Much of this site was a greasy helical surface interrupted by polar and charged groups. A binder had to cover leucine, valine, isoleucine and alanine side chains while accommodating an asparagine, a tyrosine hydroxyl and several lysines and arginines, groups that are costly to strip of water unless they find new partners.

The target was a PD(D/E)XK endonuclease domain-containing protein, possibly represented here by a single domain: MNEFDKLNLSVNKKQGNLGVARAIYEYTKMGYTVLVPLSDSDKYDLVIDDGVMLKRVQVKTSRCKAKSYKSYTKTGYQVNLSTKGGNSTINTIRCREKSDYDILFVLLETGDCWSIPTEALGEAKHSIIVGATGPNAKYTEYKICKGYALTLES

The starting design was a minibinder of 66 residues: RVKDPREVARRLIRFLRRSIRRLSAEAAELLIEIVLEDPPPDPEVRREFRRVLRQFERVDRRRRRR

In silico complex, binder last:
Amino acid sequence: MNEFDKLNLSVNKKQGNLGVARAIYEYTKMGYTVLVPLSDSDKYDLVIDDGVMLKRVQVKTSRCKAKSYKSYTKTGYQVNLSTKGGNSTINTIRCREKSDYDILFVLLETGDCWSIPTEALGEAKHSIIVGATGPNAKYTEYKICKGYALTLES
Amino acid sequence: RVKDPREVARRLIRFLRRSIRRLSAEAAELLIEIVLEDPPPDPEVRREFRRVLRQFERVDRRRRRR
Repeated sequence: MNEFDKLNLSVNKKQGNLGVARAIYEYTKMGYTVLVPLSDSDKYDLVIDDGVMLKRVQVKTSRCKAKSYKSYTKTGYQVNLSTKGGNSTINTIRCREKSDYDILFVLLETGDCWSIPTEALGEAKHSIIVGATGPNAKYTEYKICKGYALTLES
Repeated sequence: RVKDPREVARRLIRFLRRSIRRLSAEAAELLIEIVLEDPPPDPEVRREFRRVLRQFERVDRRRRRR
């Protein structure tokens, strides 16, 4: 049973809320204070505070398996980095800009999640592949362990 | 990095109580379900999460009626 089905979720609104809920949970476990903006932003969903710096977090979820299924990324998921307008015209699709947020949190339908600093995204504007295996896999070092073994850090 | 699951639960309860007017009832419910699915906390902590969820649902019903 995939992660999205376990919670009896509808596709659109509940999927996004699950991503936000998972991010709050994971960042709290990491020791961050999680802050929820009073105003909606089209650039990020949450703010996390480590006691020194605030970092803006955009949350994305995906159940969209990579379309290049004949490539070495066929085990991964496509994560859309675009957002609906807000900078120049209402109702336009807007690509990621480097200044939009500091961290991308990704939740896949598999239940796996990643915390990817914006620096690691580099020049990506439209989409990325997350969760792929093989020699061309990216972001593997940013995967948050799904398991419970937090005691290994001591 | 918070190693004690009971401390994680306490922090999440505090977060939820402080966020009751900003976080949707659906997001709160999903967060609570995530917490309760991971090694389940003490019965007292579980009851506290359920109590907080009822508060979210009550606030949500007021917004829908107004």

All structures and effects below came from computational assessment of the interface, and none was measured in an experiment.

At the outset, the binder's first helix lay against target Ile24, Tyr25, Thr28, Lys29, Val34 and Val36, and its second ran from the region of target Asn17 to Tyr25. Its N-terminal loop made backbone hydrogen bonds with target Lys29 and Met30. Each step edited the best design so far, called the parent, and was compared with it.

## Step 1: positions 8, 27 and 30

Isoleucine in place of Val8, isoleucine in place of Ala27 and phenylalanine in place of Leu30 gave higher predicted affinity. In the first helix, Ile8 rested on target Lys29 as valine had. In the second, Ala27 had reached only target Asn17, whereas Ile27 also covered Val20 and Ala21. Phe30 kept the leucine's contacts with target Asn17 and Leu18, exchanging Leu7 and Leu9 for Lys14.

Larger nonpolar side chains plausibly buried more of the target helix, though no edit could be credited alone. This variant became the parent.

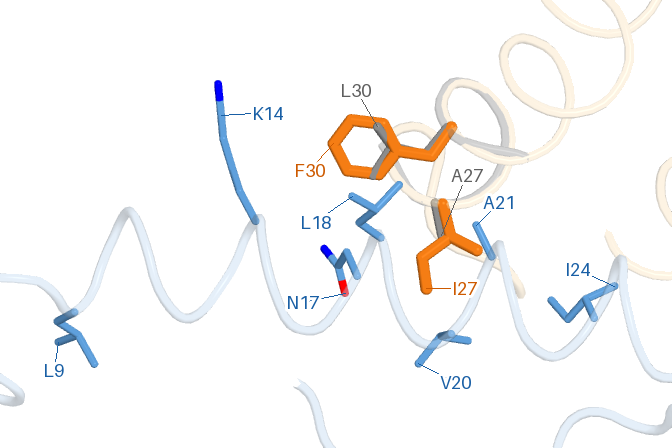
Phenylalanine in place of Leu30 and isoleucine in place of Ala27 near target Asn17, Leu18, Val20 and Ala21, with old side chains gray, new ones orange and target residues blue. Dashes in these pictures mark polar contacts in a single prediction; the text counts only contacts that most of the models share.

## Step 2: positions 26 and 27

With serine in place of Glu26 and threonine in place of Ile27, predicted affinity was essentially unchanged. Ser26 preserved the hydrogen bond to target Asn17. Thr27, branched like isoleucine but smaller and polar, still covered target Val20 and Ala21 but left Asn17. Target Lys13 gained a salt bridge with binder Glu29 and a contact with Phe30, which may have offset any loss. The parent was retained.

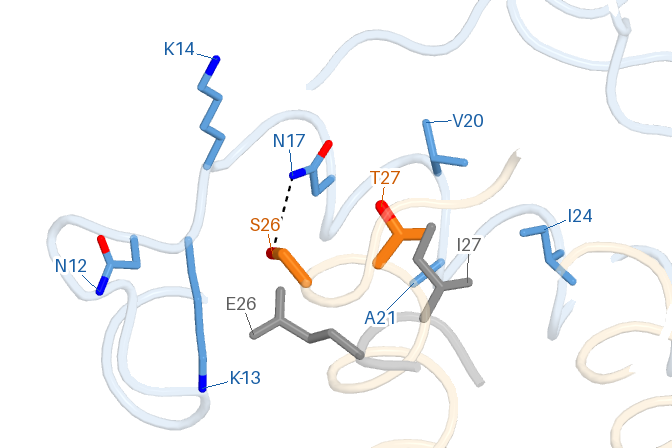
Threonine in place of Ile27 and serine in place of Glu26, near target Lys13, Asn17, Val20 and Ala21.

## Step 3: positions 12, 27 and 34

Phenylalanine in place of Leu12, methionine in place of Ile27 and tryptophan in place of Ile34 made predicted affinity far lower. The complex could not be modelled reliably, so the new contacts were unknown. In the parent, Leu12 had sat against target Tyr25 and Thr28, Ile27 against Asn17, Val20 and Ala21, and Ile34 against Leu18, Ala21, Arg22 and Tyr25. Aromatic rings may have been too bulky where the helices met. The edits were dropped.

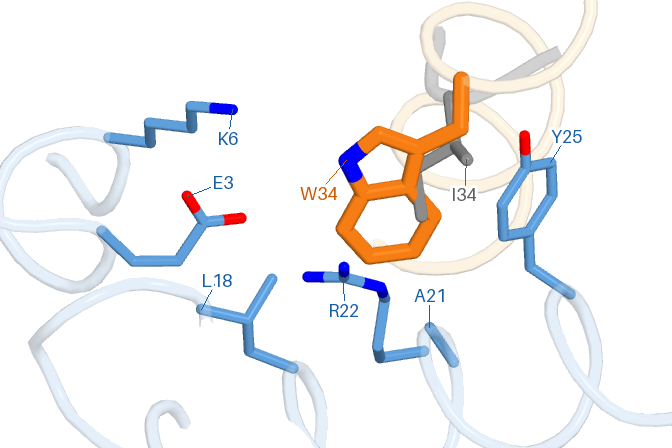
Tryptophan in place of Ile34, with target Leu18, Ala21, Arg22 and Tyr25.

## Step 4: positions 24 and 38

Predicted affinity was much lower with threonine in place of Ser24 and tyrosine in place of Asp38. Position 24, in the loop between the helices, only grazed target Asn17 before and after, while neighbouring Leu23 gained contact with target Val36. At the end of the second helix, Asp38 had hydrogen-bonded to target Tyr25; Tyr38 lay against target Tyr148 instead. Losing a carboxylate well suited to a tyrosine hydroxyl may have contributed. The parent stayed.

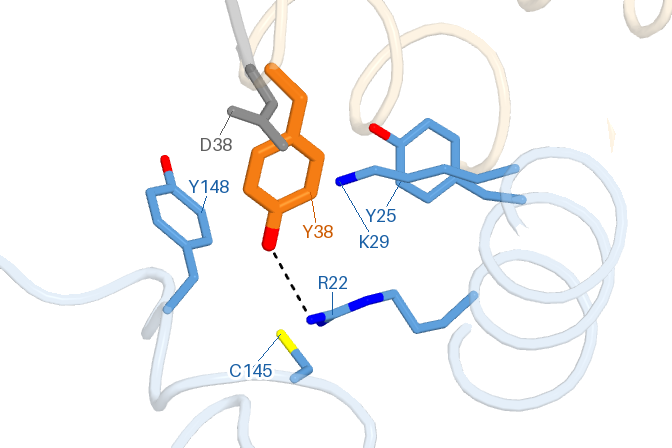
Tyrosine in place of Asp38, among target Tyr25, Lys29 and Tyr148.

## Step 5: positions 1 and 38

Tryptophan in place of Arg1 and methionine in place of Asp38 lowered predicted affinity. Trp1 lay on target Lys29 and Met30 without the former backbone hydrogen bond to Met30, and Met38 touched target Tyr25 without hydrogen-bonding to it. Binder Leu12 also lost Tyr25, although Glu26 settled against target Asn17. Nonpolar contact apparently did not repay these losses, and neither edit was kept.

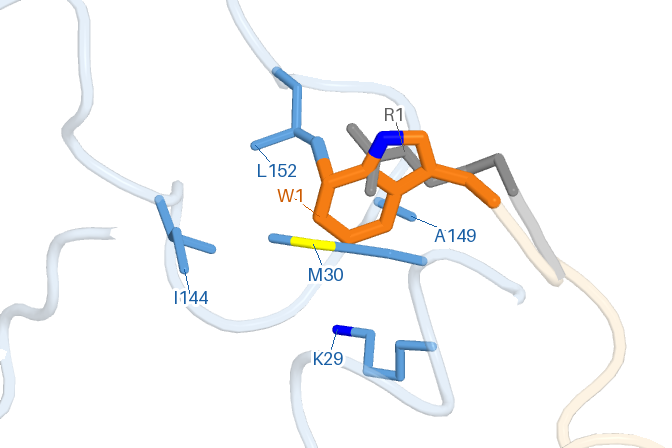
Tryptophan in place of Arg1 near target Lys29 and Met30, with the parent overlaid on the new pose.

## Step 6: positions 23 and 34

The next variant carried tyrosine in place of Leu23 and tryptophan in place of Ile34, and its predicted affinity was far lower. No dependable binding arrangement emerged. Leu23, in the connecting loop, had only skimmed target Ile24 and Val36, whereas Ile34 had fitted between target Leu18, Ala21, Arg22 and Tyr25. The same result in step 3 made Trp34 the stronger suspect, though it was never tested alone. The parent stood.

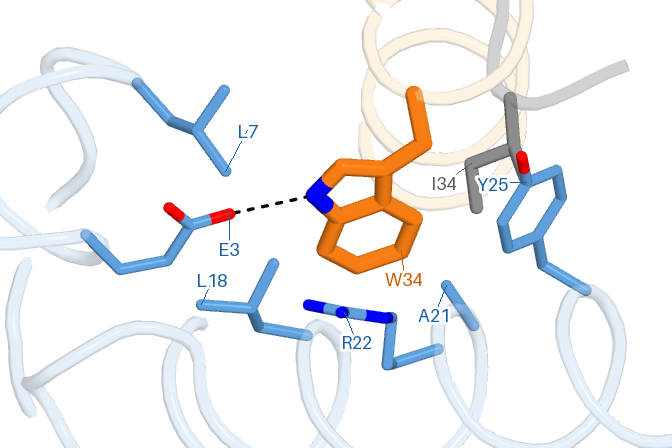
Tryptophan in place of Ile34, beside target Leu7, Leu18, Ala21 and Tyr25.

## Step 7: positions 1 and 30

Isoleucine in place of Arg1 and alanine in place of Phe30 left predicted affinity about level. Ile1 brushed target Lys29 and Met30, without the backbone hydrogen bond. Ala30 touched target Lys13, giving up the ring's contacts with Lys14, Asn17 and Leu18. The hydrogen bonds from binder Glu26 to target Asn17 and from binder Asp38 to target Tyr25 also disappeared.

The contacts did not explain why so much loss cost so little, but none of these interactions appeared indispensable. The parent was kept.

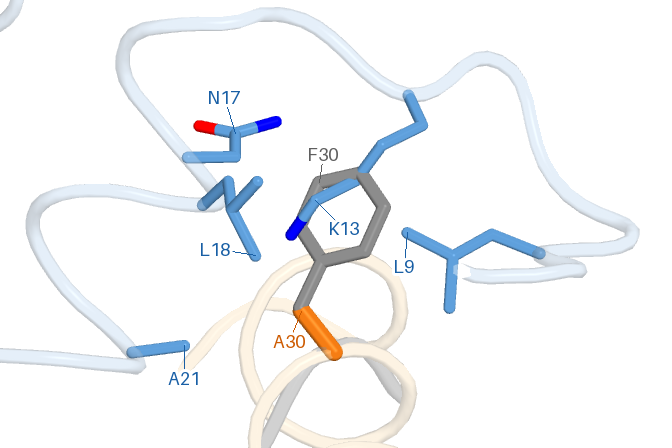
Alanine in place of Phe30 near target Lys13, Asn17 and Leu18, with the parent overlaid on the new pose.

## Step 8: positions 1 and 11

Lower predicted affinity followed from glutamate in place of Arg1 and threonine in place of Arg11. Thr11, in the first helix, still met target Thr28, but Glu1 made no lasting contact. Binder Val2 lost its backbone hydrogen bond to target Lys29, and Leu12 lost target Tyr25. Removing two positive charges and adding a negative one may have unsettled this end of the binder. The variant was set aside.

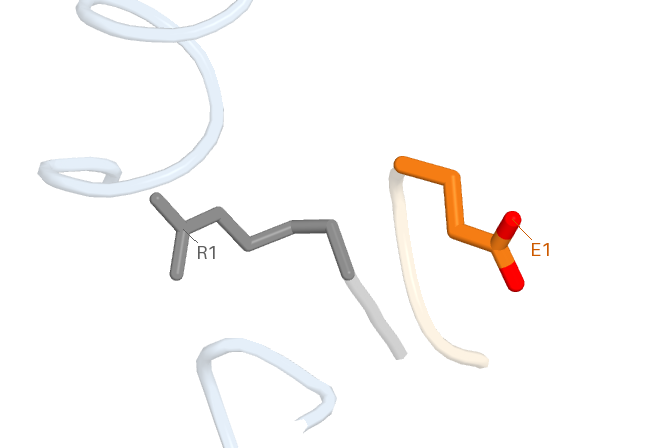
Glutamate in place of Arg1, with the parent overlaid on the new pose and no target residue near enough to draw.

## Step 9: positions 11, 26 and 31

When the binder received histidine in place of Arg11, arginine in place of Glu26 and phenylalanine in place of Leu31, predicted affinity fell far lower. The model could not place it with confidence. Arg11 had rested on target Thr28, Glu26 had hydrogen-bonded to target Asn17, and Leu31 had lain against target Ile24 and Tyr25. Arg26 might have been repelled by target Lys13 and Lys14, or Phe31 might have crowded the centre of the interface. Nothing was carried forward.

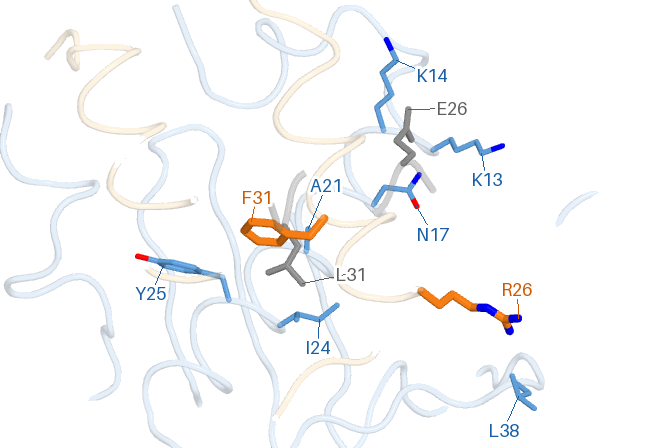
Phenylalanine in place of Leu31 and arginine in place of Glu26, with target Lys13, Lys14, Asn17, Ile24 and Tyr25.

## Step 10: positions 12, 22 and 30

Arginine in place of Leu12, tyrosine in place of Arg22 and leucine in place of Phe30 also produced much lower predicted affinity. The binder's placement was again too uncertain to interpret. Leucine at 30 had been accommodated in the starting design, which directed suspicion elsewhere. Arg12 put a charge where leucine had covered target Tyr25 and Thr28, and Tyr22 replaced a flexible loop side chain that had leaned on target Leu38. The parent remained.

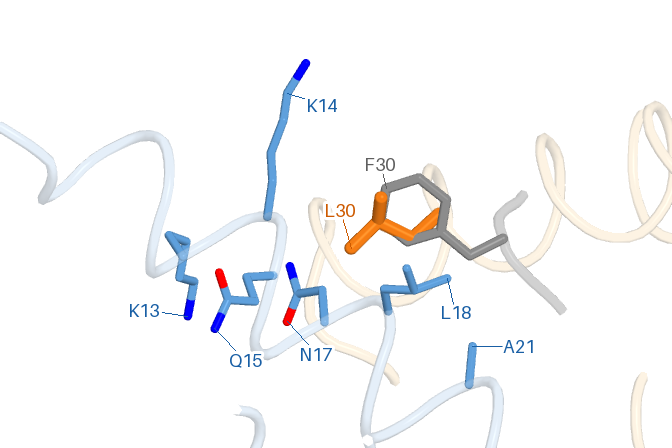
Leucine in place of Phe30 near target Lys14, Asn17 and Leu18, with the variant overlaid on the parent's pose.

## Step 11: positions 11 and 38

With glycine in place of Arg11 and asparagine in place of Asp38, predicted affinity was far lower. Gly11 scarcely reached target Thr28. Asn38, similar in shape to aspartate but uncharged, lost the hydrogen bond and merely grazed target Tyr25 and Tyr148. The N-terminal backbone bonds to target Lys29 and Met30 vanished too, perhaps because glycine weakened the first helix. Both edits were discarded.

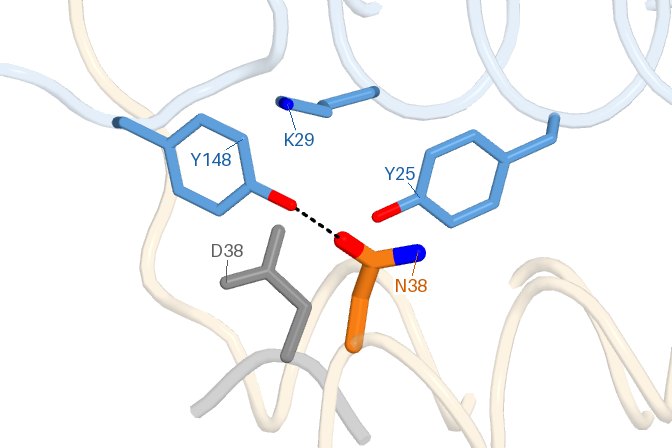
Asparagine in place of Asp38, near target Tyr25, Lys29 and Tyr148.

## Step 12: positions 2 and 15

Glutamine in place of Val2 and isoleucine in place of Phe15 sharply lowered predicted affinity. Gln2 had no persistent contact, and the backbone bonds to target Lys29 and Met30 were lost. Phe15 had reached from the first helix across target Ile24, Val34 and Val36; the shorter Ile15 met Ile24 and Thr28 instead. Binder Leu23 picked up target Val36, but this probably could not replace a flat ring over the nonpolar patch. The parent was unchanged.

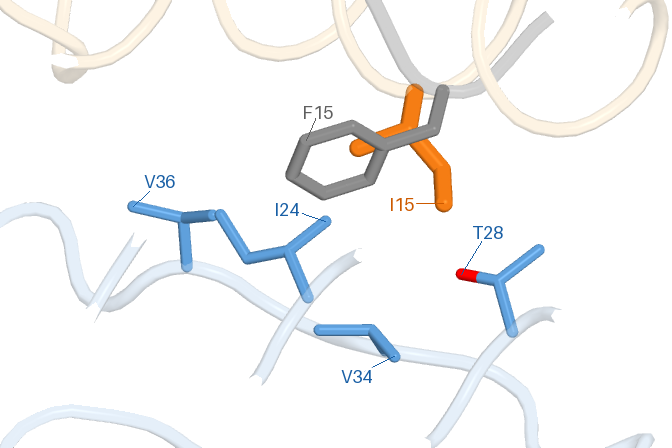
Isoleucine in place of Phe15, with target Ile24, Thr28, Val34 and Val36.

## Step 13: positions 2 and 24

Predicted affinity dropped far lower with glutamate in place of Val2 and leucine in place of Ser24. The binder shifted on the target, and its Glu26 gained packing against target Asn17, which Leu24, like serine, only brushed. Glu2 held no stable contact, and the backbone bonds to target Lys29 and Met30 were again absent. Valine favors an extended backbone and may have held this segment in position better than a long polar residue. The variant was not adopted.

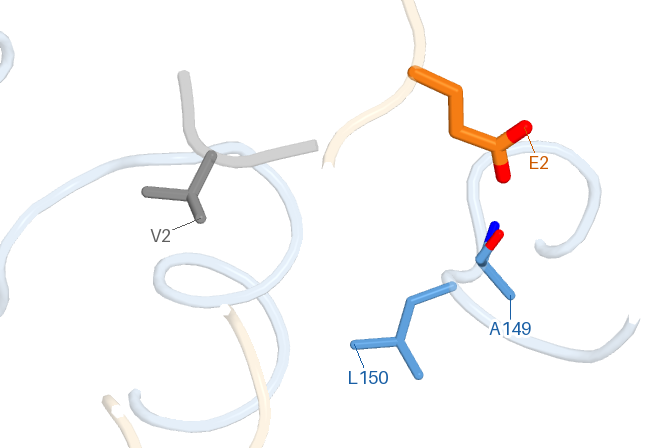
Glutamate in place of Val2 near target Ala149 and Leu150, with the parent overlaid on the new pose.

## Step 14: positions 8, 15 and 27

Tyrosine in place of Ile8, tryptophan in place of Phe15 and leucine in place of Ile27 resulted in much lower predicted affinity. Leu27 reproduced the contacts with target Asn17, Val20 and Ala21. Tyr8, however, hardly met target Lys29, and Trp15 kept target Ile24 while losing Val34 and Val36. The N-terminal backbone bonds were lost as well. The larger rings may have pushed the first helix out of position. The parent stayed.

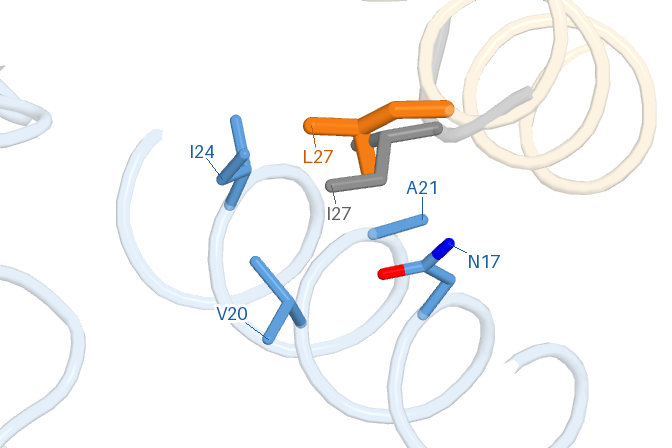
Leucine in place of Ile27, against target Asn17, Val20, Ala21 and Ile24.

## Step 15: positions 1 and 39

Serine in place of Arg1 and leucine in place of Pro39 gave higher predicted affinity. Ser1 rested on target Met30 without the earlier backbone hydrogen bond. Just beyond the second helix, Pro39 had made no consistent contact, while Leu39 lightly touched target Tyr25.

These small contact changes did not account for the gain. Replacing proline may have relaxed the backbone after Asp38, but the edits were not separated. This variant became the parent.

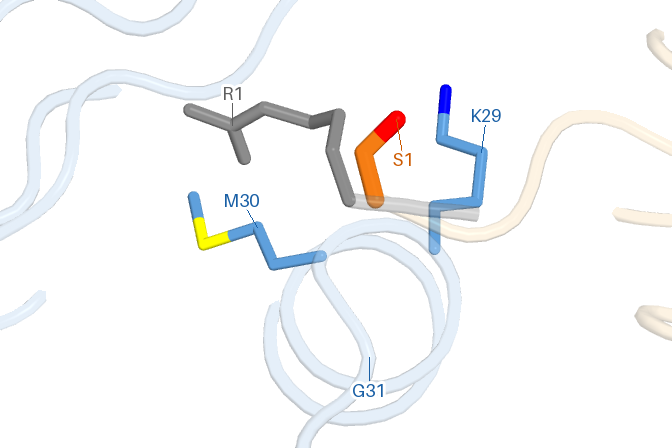
Serine in place of Arg1, beside target Lys29, Met30 and Gly31.

## Step 16: positions 22, 23 and 24

Tyrosine in place of Arg22, histidine in place of Leu23 and methionine in place of Ser24 left predicted affinity far lower. In the new parent, Arg22 had hydrogen-bonded to the backbone of target Pro37 and Leu38 and formed a salt bridge with Asp40, besides lying against Leu38. Tyr22 kept only that last contact. His23 lost the leucine's light touch on target Ile24 and Val36. Met24 moved from the edge of target Asn17 onto Val36, and Glu26 gained packing on Asn17. These gains probably could not replace the arginine's charge and hydrogen bond donors, and the edits were dropped.

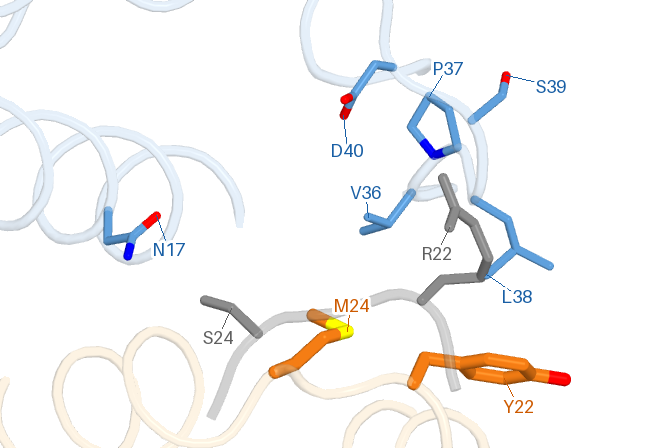
Tyrosine in place of Arg22 and methionine in place of Ser24, near target Val36, Pro37, Leu38 and Asp40.

## The resulting design

The best design came from step 15 and differed from the start by Ser1, Ile8, Ile27, Phe30 and Leu39. Its predicted affinity was far higher than the starting design's, and its interface was modelled with confidence.

Its sequence was: SVKDPREIARRLIRFLRRSIRRLSAEIAEFLIEIVLEDLPPDPEVRREFRRVLRQFERVDRRRRRR

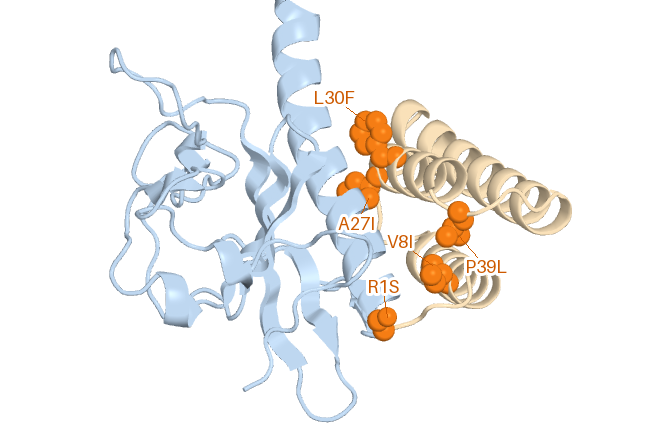
The whole final complex, with the target pale blue, the binder pale orange and side chains that differ from the start as orange spheres.

## What this target wants from a binder

Because edits always came in groups, preferences at single positions remained inferences. The predictions favored an aliphatic core, with binder Leu12, Leu31, Ile34 and Val35 around target Tyr25, and phenylalanine at 15 spanning target Ile24, Val34 and Val36. Isoleucine suited position 8, against target Lys29, and position 27, over target Val20 and Ala21. The end of the second helix near target Asn17 was more permissive, tolerating threonine at 27 and alanine at 30.

Around that core, the predictions favored Arg11 on target Thr28, Arg22 facing the target loop and its Asp40, and a hydrogen bond partner for target Asn17 at 26. Asp38 paired with target Tyr25 and, in the final model, formed a salt bridge with Lys29. Val2 supplied a backbone bond to target Lys29, and every variant seen to lose it had lower predicted affinity. Serine at 1 and leucine at 39 were favored as a pair.

The predictions argued against aromatic rings at 8, 12, 31 and 34, a charge at 12, long polar side chains at 2, anything larger than serine at 24, and replacing Arg11, Phe15, Arg22 or Asp38.